# Mutational analysis of a minibinder against human Stonin-2

The binder covered an exposed strand of human Stonin-2 (STON2), along with the loops on either side and an adjacent helical arginine. This surface offered backbone hydrogen bonds, hydrophobic side chains and charged groups.

Target sequence: EEEITVDVRDEFSGIVSKGDNQILQHHVLTRIHILSFLSGLAECRLGLNDILVKGNEIVLRQDIMPTTTTKWIKLHECRFHGCVDEDVFHNSRVILFNPLDACRFELMRFRTVFAEKTLPFTLRTATSVNGAEVEVQSWLRMSTGFSANRDPLTQVPCENVMIRYPVPSEWVKNFRRESVLGEKSLKAKVNRGASFGSTSVSGSEPVMRVTLGTAKYEHAFNSIVWRINRLPDKNSASGHPHCFFCHLELGSDREVPSRFANHVNVEFSMPTTSASKASVRSISVEDKTDVRKWVNYSAHYSYQVALGSIW

Starting 81-residue minibinder: KTKTVELKVEGMDGPSKEAFRDAMKILYALSELPGVESVRVFIEDGTVYVIYDPSKTSPEEIIKAIEEAGFKAELVSVEEK

In silico complex, binder last:
């Protein structure tokens, strides 16, 4: 009947190295949203794994939330909804608030850091520009612990993976489009079990091939976009790469830049986990003992993979 | 290498502003004691768990700190971790 839901969403952004995708720089922005259905004037307290608390807590046993991590994190640049008593936070690191009833709202946000050493997968990309010809190849490999051989009940997937390869608008107007009875000129074919290059096409029509998901040019991003619904896939065995290939042939080398783009954009979500290990340790509702309490975690990743060290 | 001591503090018998204030006094007193790594106070019954470094402090010193803050505490148990 009475309940409160706390949604903790991490947003990872950053830049990773070309070959091994080491994190060169990054930020995590954590946003906490509340949705509550509480009678009367409900005064709530939220306890996070804030390192300034150092595990020093005053609780009721009924307020303790399931442990999701043993880590304590630094909270930087905290910003709060007007319903939060900021003086209490500064004095005790407890988030004291009176929630808006039946209205989902952002309680707070803060900056922190990525809690792991590696990302769920690596993306290696090779590019070449030779006259009016441009080739791009990528190999996506799951990191250790994210292969199809892991127990799927305990493995958190990467969902709605989007890899964007910037393509200048000048190149798009040089793509030849042939209508033969189908729609093939800007879409990748799935070529299961075949190596790259087995499906090359001469002329000005672009060729795109993937071993998983789809690839097509998307005007909204001015990019060729490789989309994968879920990783790991059933074919993501340890060490097995998922591949992307693109060959563009333009009508004139006068319109081709001397180099491809400086980076590739990677974006995906991970449900039921946090990138920072931000965790809700306690939820209290003053003067109430039968409140259902829910905490949900999710992470969204959006980062650049460098294509070259010198440009 | 750390141990956990469980203590019972008298006079805490439910959630109230007074119990919260008393728990804060206890937490502050213990945070000043070298060797104390974490403190969790359950205000419904006065149960206190303290994780500490036995080379720097002891249950006796922890109880003494609580008593100097104005509260009576009894040792319930000590566990190794």
């Amino acid at each position: 009947e009475e309940e409160i839901t706390v949604d903790v969403r991490d947003e990872f952004s950053g830049i990773v190295s070309k070959g091994d995708n080491q994190i060169l720089q990054h930020h995590v922005l954590t946003r906490i949203h509340i949705l509550s259905f509480l009678s009367g004037l409900a005064e709530c307290r939220l306890g996070l794994n804030d390192i300034l608390v150092k595990g020093n807590e005053i609780v009721l046993r009924q307020d303790i939330m399931p442990t999701t991590t043993t880590k304590w994190i630094k909270l930087h640049e905290c910003r709060f909804h007007g319903c939060v008593d900021e003086d209490v936070f500064h004095n005790s690191r407890v988030i004291l608030f009176n929630p808006l009833d039946a209205c989902r709202f952002e309680l707070m946000r803060f900056r922190t850091v990525f809690a792991e050493k590696t990302l769920p997968f690596t993306l290696r990309t090779a590019t070449s520009v030779n006259g009016a010809e441009v080739e791009v190849q990528s190999w996506l490999r799951m990191s250790t612990g994210f292969s199809a051989n892991r127990d799927p009940l305990t493995q958190v997937p990467c969902e709605n993976v989007m890899i964007r390869y910037p393509v200048p608008s000048e190149w798009v107007k040089n793509f030849r489009r042939e209508s033969v009875l189908g729609e093939k000129s800007l879409k990748a074919k799935v070529n299961r079990g075949a190596s790259f290059g087995s499906t090359s096409v001469s002329g000005s029509e672009p060729v795109m091939r993937v071993t998983l998901g789809t690839a097509k040019y998307e005007h909204a991003f001015n990019s060729i976009v490789w989309r994968i619904n879920r990783l790991p896939d059933k074919n993501s065995a340890s060490g097995h790469p998922h591949c992307f290939f693109c060959h563009l042939e333009l009508g004139s080398d006068r319109e081709v830049p001397s180099r491809f783009a400086n980076h590739v954009n990677v974006e995906f979500s991970m449900p039921t986990t946090s990138a920072s290990k931000a965790s809700v340790r306690s939820i209290s509702v003053e003067d109430k003992t039968d409140v259902r309490k829910w905490v949900n975690y999710s992470a969204h990743y959006s980062y650049q993979v460098a294509l070259g060290s010198i440009w | 290498k750390t141990k956990t001591v469980e203590l019972k503090v008298e006079g805490m018998d439910g959630p109230s502003k007074e119990a919260f204030r008393d728990a804060m006094k206890i937490l502050y007193a213990l945070s000043e004691l070298p060797g104390v790594e974490s403190v969790r106070v359950f205000i419904e019954d006065g149960t206190v768990y303290v994780i500490y470094d036995p080379s720097k402090t002891s249950p006796e010193e922890i109880i003494k700190a609580i008593e100097e803050a104005g509260f009576k505490a009894e040792l319930v148990s000590v566990e190794e971790k």

All structures and binding effects described here were predicted computationally, and none was measured in an experiment.

In the starting design, binder Val39, Val41 and Ile43, in and just after strand 2, paired with the backbone of target Glu57 and Val59. Binder helix 1 covered target Ile58 with Phe20, Ala23, Met24 and Leu27. Salt bridges joined binder Arg40 to target Glu57, and binder Glu44 and Asp45 to target Arg61. Each variant was built on and compared with the reference, the best design up to that point.

## Y28E+V39Q+F42D+D45Q

Predicted affinity after Y28E+V39Q+F42D+D45Q stood about level with that of the starting design, which remained the reference. The binder adopted a different pose, losing the contacts of positions 39, 42 and 45 with target Glu57, Val59 and Arg61. Instead, binder Glu28 lay against target Trp139 and formed a salt bridge with Arg141, while binder Asp42 met target Lys184 and Ser185. The new contacts may have offset the losses.

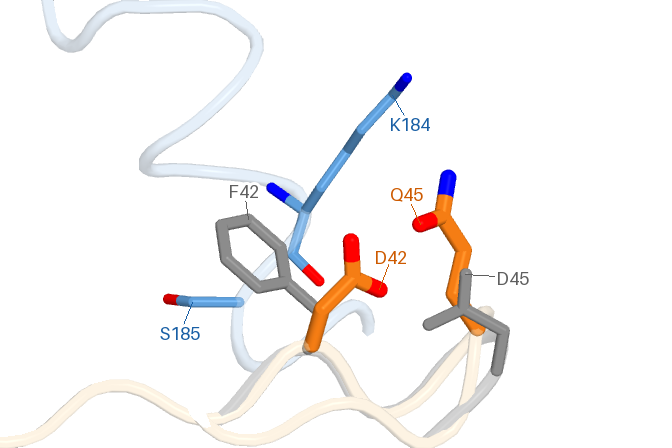
F42D and D45Q near target Lys184 and Ser185, with the old binder overlaid on the new pose (old side chains gray, new ones orange, target residues blue). Each close-up shows one of several predicted models, with close polar atoms joined by dashes; only those that persist from model to model count as bonds in the text.

## Y28E+E32K+F42W

Engineering in Y28E+E32K+F42W made the binder a looser predicted partner, and the variant was dropped. No reliable pose emerged. In the reference, binder Phe42 rested on target Val59 and Arg61, whereas Tyr28 and Glu32 in binder helix 1 made little or no contact. The bulkier tryptophan may have fitted poorly, although it was not tested alone.

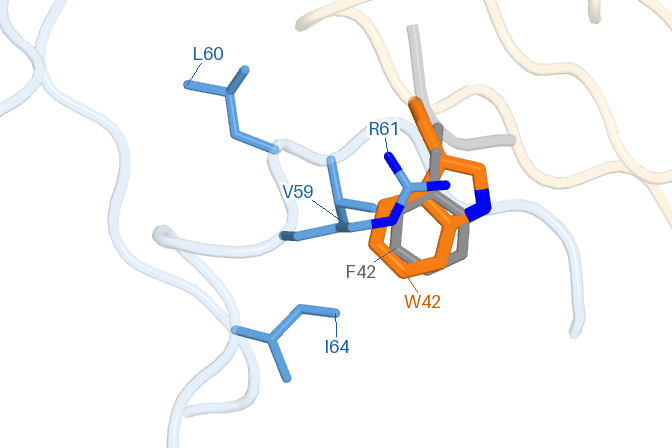
F42W with target Val59, Leu60, Arg61 and Ile64.

## R21L+K25R+Y28E+E32K+E37Q

R21L+K25R+Y28E+E32K+E37Q amounted to a predicted upgrade to binding and became the reference. The four mutated helix residues had no persistent target contact, and binder Gln37 in strand 2 only grazed target Lys54 and Asn56, so the contacts did not explain the gain. Tolerance of Y28E and E32K here further implicated F42W in the preceding loss.

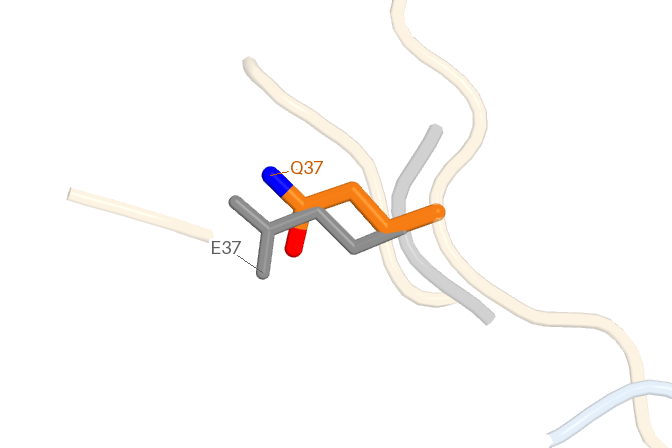
E37Q, with no target residue close enough to be drawn.

## F20S

Carrying F20S, the binder formed a modelled interaction far weaker than that of the reference, and the mutation was discarded. Binder Phe20 had lain against target Arg45 and Ile58, but with serine the binder could not be placed reliably. A small polar side chain presumably could not replace the ring's broad packing surface.

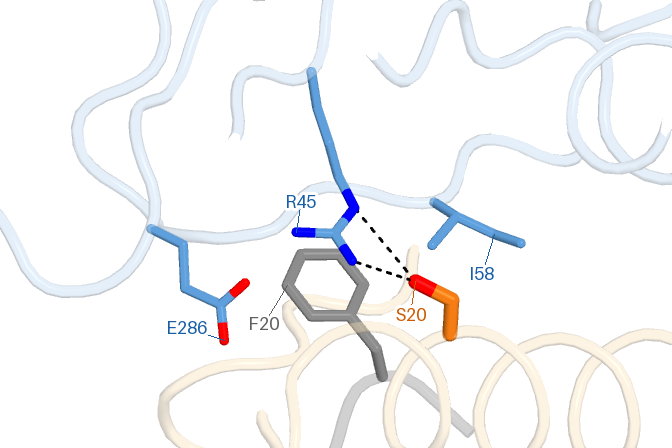
F20S with target Arg45, Ile58 and Glu286.

## K17R+F20W+S38T

With K17R+F20W+S38T, the binder was predicted to grip the target about as well as before, and the reference was retained. Binder Trp20 preserved the aromatic packing against target Arg45 and Ile58, and binder Thr38, like serine, contacted target Gly55. Arg17 in binder helix 1 kept the salt bridge to target Glu43 and added a backbone hydrogen bond to Glu286, but approached the like-charged target Arg45.

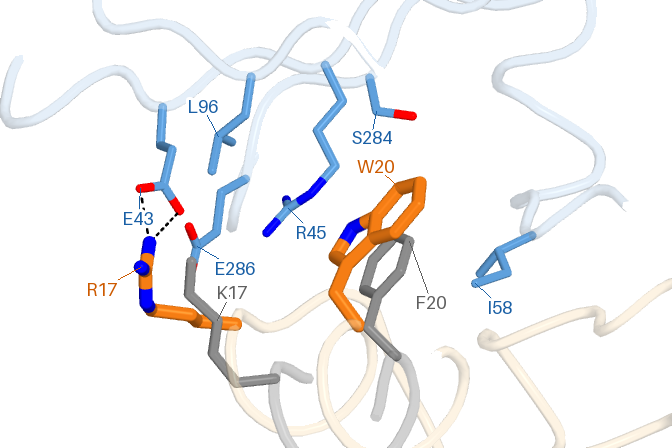
K17R and F20W with nearby target residues, including Glu43, Arg45, Ile58 and Glu286.

## I43M

Computed affinity after I43M probably stood below that of the reference, and the mutation was not kept. Binder Met43 retained the backbone bond to target Val59 and the packing against Leu60, and also reached Ile58. Elsewhere, binder Pro15 gained contacts, while binder Arg40 lost its packing against target Glu57. Branched isoleucine may have held this loop more firmly, but the contacts gave no clear explanation.

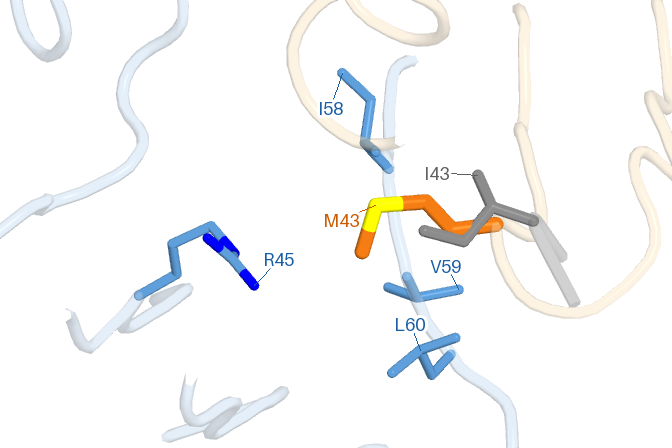
I43M with target Arg45, Ile58, Val59 and Leu60.

## S16T+F20W+L27M

Introducing S16T+F20W+L27M gave the target a far tighter predicted partner, which became the reference. Binder Met27 reached target Glu57 as well as Asn56 and Ile58, which leucine had already touched. Binder Trp20 still covered target Arg45 and Ile58. In the loop before helix 1, binder Thr16 only brushed target Asp287, but its neighbour Pro15 gained a backbone hydrogen bond to that residue. Broader packing and the new bond may both have helped, although no mutation was isolated.

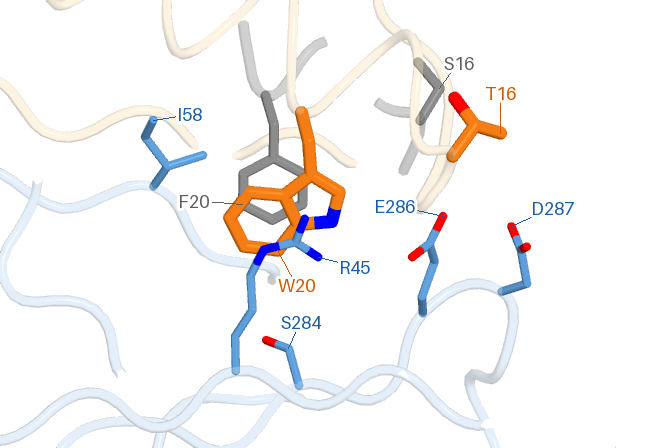
F20W and S16T with target Arg45, Ile58, Ser284, Glu286 and Asp287.

## K17R+S31Q

K17R+S31Q was essentially neutral for predicted binding and was not adopted. Binder Lys17 had rested against target Glu286, whereas arginine formed salt bridges with both Glu43 and Glu286. Gln31 in binder helix 1 made a hydrogen bond to target Asn56 that serine had lacked. However, binder Trp20 lost contact with target Ile58, possibly cancelling any benefit.

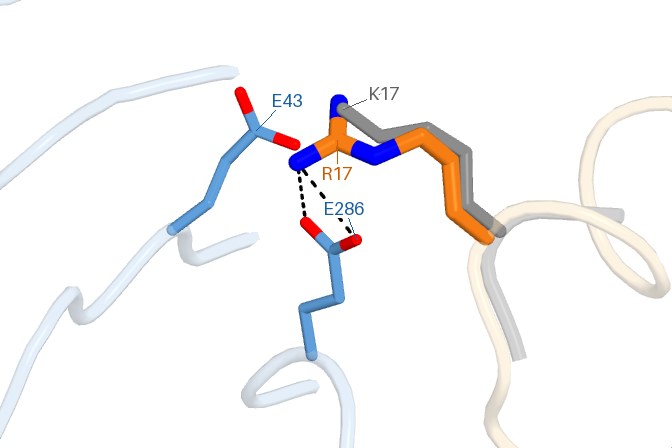
K17R with target Glu43 and Glu286.

## K17R

Carrying K17R alone, the binder formed a computed interaction that roughly matched that of the reference, which stayed in place. Binder Arg17 again bridged target Glu43 and Glu286. Surface salt bridges often barely repay the cost of displacing water, which may explain the lack of gain.

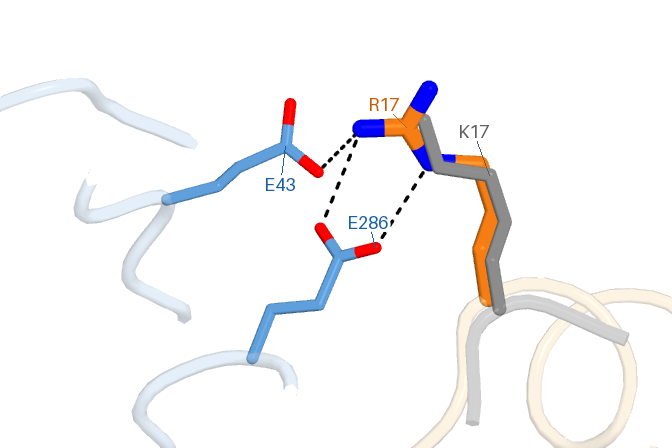
K17R beside target Glu43 and Glu286.

## K17R+S38T

With K17R+S38T, the binder was predicted to grip slightly better, and both mutations were carried forward. Binder Arg17 exchanged lysine's packing against target Glu286 for a salt bridge with Glu43, near target Arg45. Binder Ser38 had sat against target Gly55, while threonine lightly touched Lys54, Gly55 and Asn56. Because K17R alone was neutral, threonine's preference for strands may have contributed, though the same pair had brought no gain alongside F20W earlier.

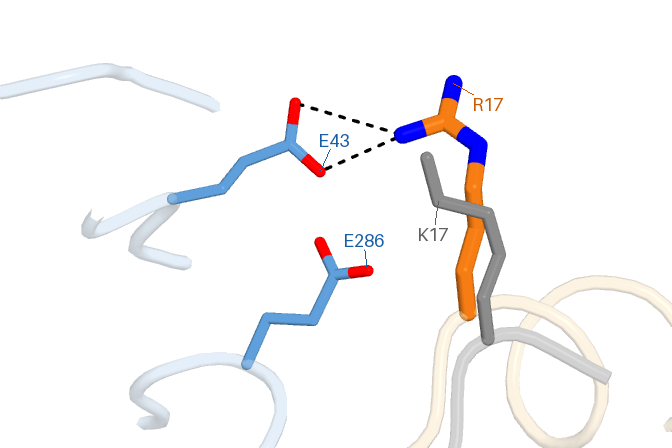
K17R and the target residues Glu43 and Glu286.

## E18R+T38S+V41I

Modelled affinity after E18R+T38S+V41I stood about level with that of the reference, so the mutations were set aside. Binder Ile41 kept valine's backbone bonds to target Glu57 and Val59 and its packing against Ile58, as might be expected of a similar branched residue. Binder Ser38 settled back against target Gly55, and position 18 in binder helix 1 made no lasting contact with either charge.

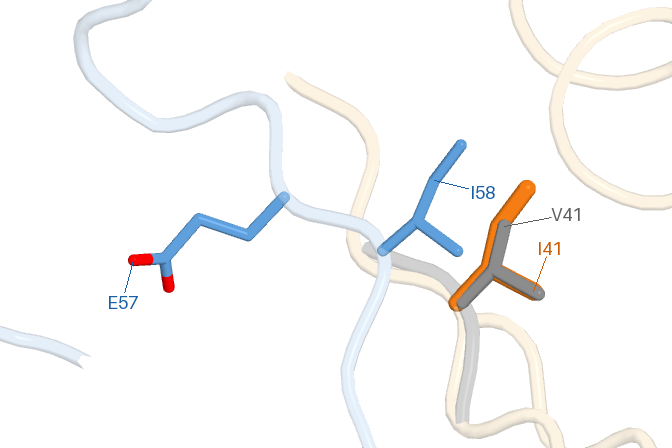
V41I with target Glu57 and Ile58.

## S31Q

Engineering in S31Q left the binder an essentially unchanged partner by prediction, and the reference stood. Binder Ser31 had no stable contact, and glutamine only skimmed target Asn56, suggesting a peripheral position.

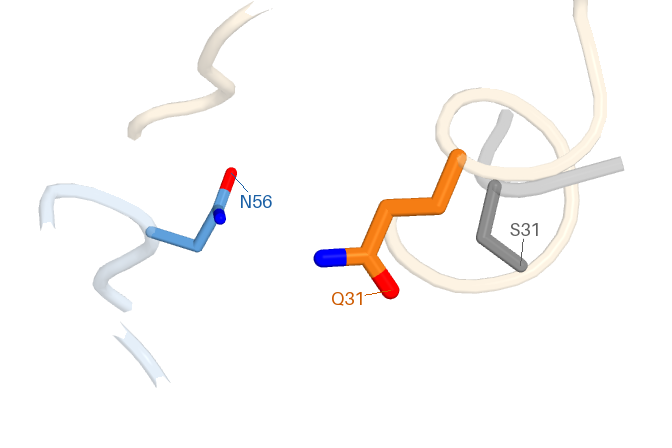
S31Q with target Asn56.

## D22A

D22A ranked as a neutral mutation for predicted binding and was not retained. Neither aspartate nor alanine at this position in binder helix 1 engaged the target consistently.

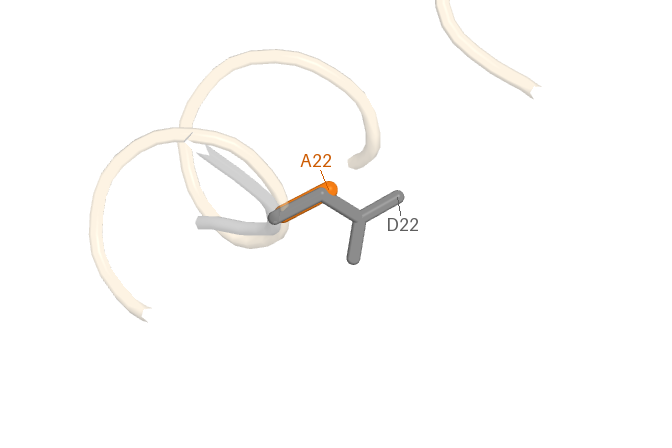
D22A, with no target residue near enough to be shown.

## M24L+T38S

Carrying M24L+T38S, the binder formed a weaker predicted interaction than the reference did, and the variant was rejected. Binder Leu24 still contacted target Ile58, and binder Ser38 and Val39 gained packing and a backbone bond, respectively, with target Gly55. Since T38S had appeared in a neutral variant, a poorer fit of branched leucine than of flexible methionine was the likelier, though unproven, cause.

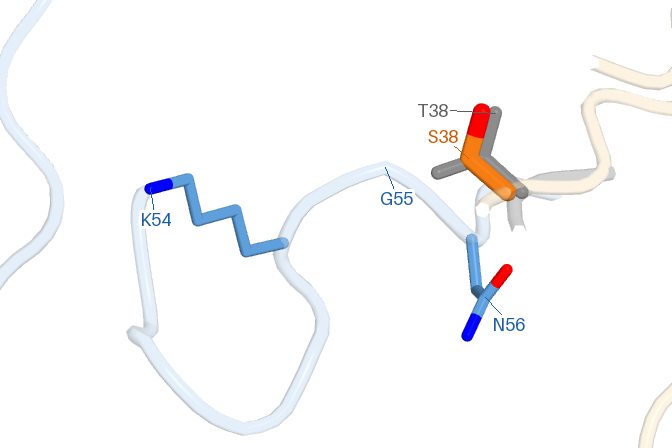
T38S with target Lys54, Gly55 and Asn56.

## The best design and the preferences of the target

The best design emerged from the K17R+S38T step and carried S16T+K17R+F20W+R21L+K25R+L27M+Y28E+E32K+E37Q+S38T. Its predicted binding was far better than that of the starting design, and its interface was modelled with moderate confidence.

Final sequence: KTKTVELKVEGMDGPTREAWLDAMRIMEALSKLPGVQTVRVFIEDGTVYVIYDPSKTSPEEIIKAIEEAGFKAELVSVEEK

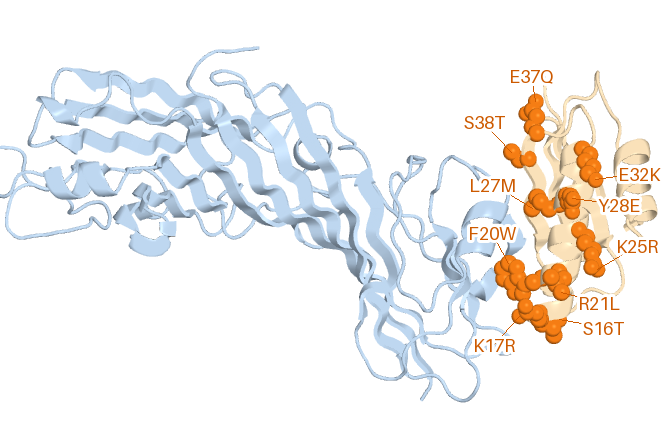
The final complex, with the target pale blue, the binder pale orange and side chains that differ from the start as orange spheres.

The predictions favored a binder that paired its backbone at positions 39, 41 and 43 with target Glu57 and Val59 and surrounded target Ile58 with hydrophobic side chains. In binder helix 1, that meant an aromatic residue at 20, with tryptophan there and methionines at 24 and 27 in the best combination. Binder position 41 accepted valine or isoleucine, and 17 accepted lysine or arginine. The best design also kept Phe42, Ile43 and the salt bridges from Arg40, Glu44 and Asp45, although those charges were never tested individually.

The predictions argued strongly against serine at binder position 20, and more tentatively against leucine at 24, tryptophan at 42 and methionine at 43. Extra polar contacts at the rim, from binder positions 17 and 31, brought no predicted gain by themselves.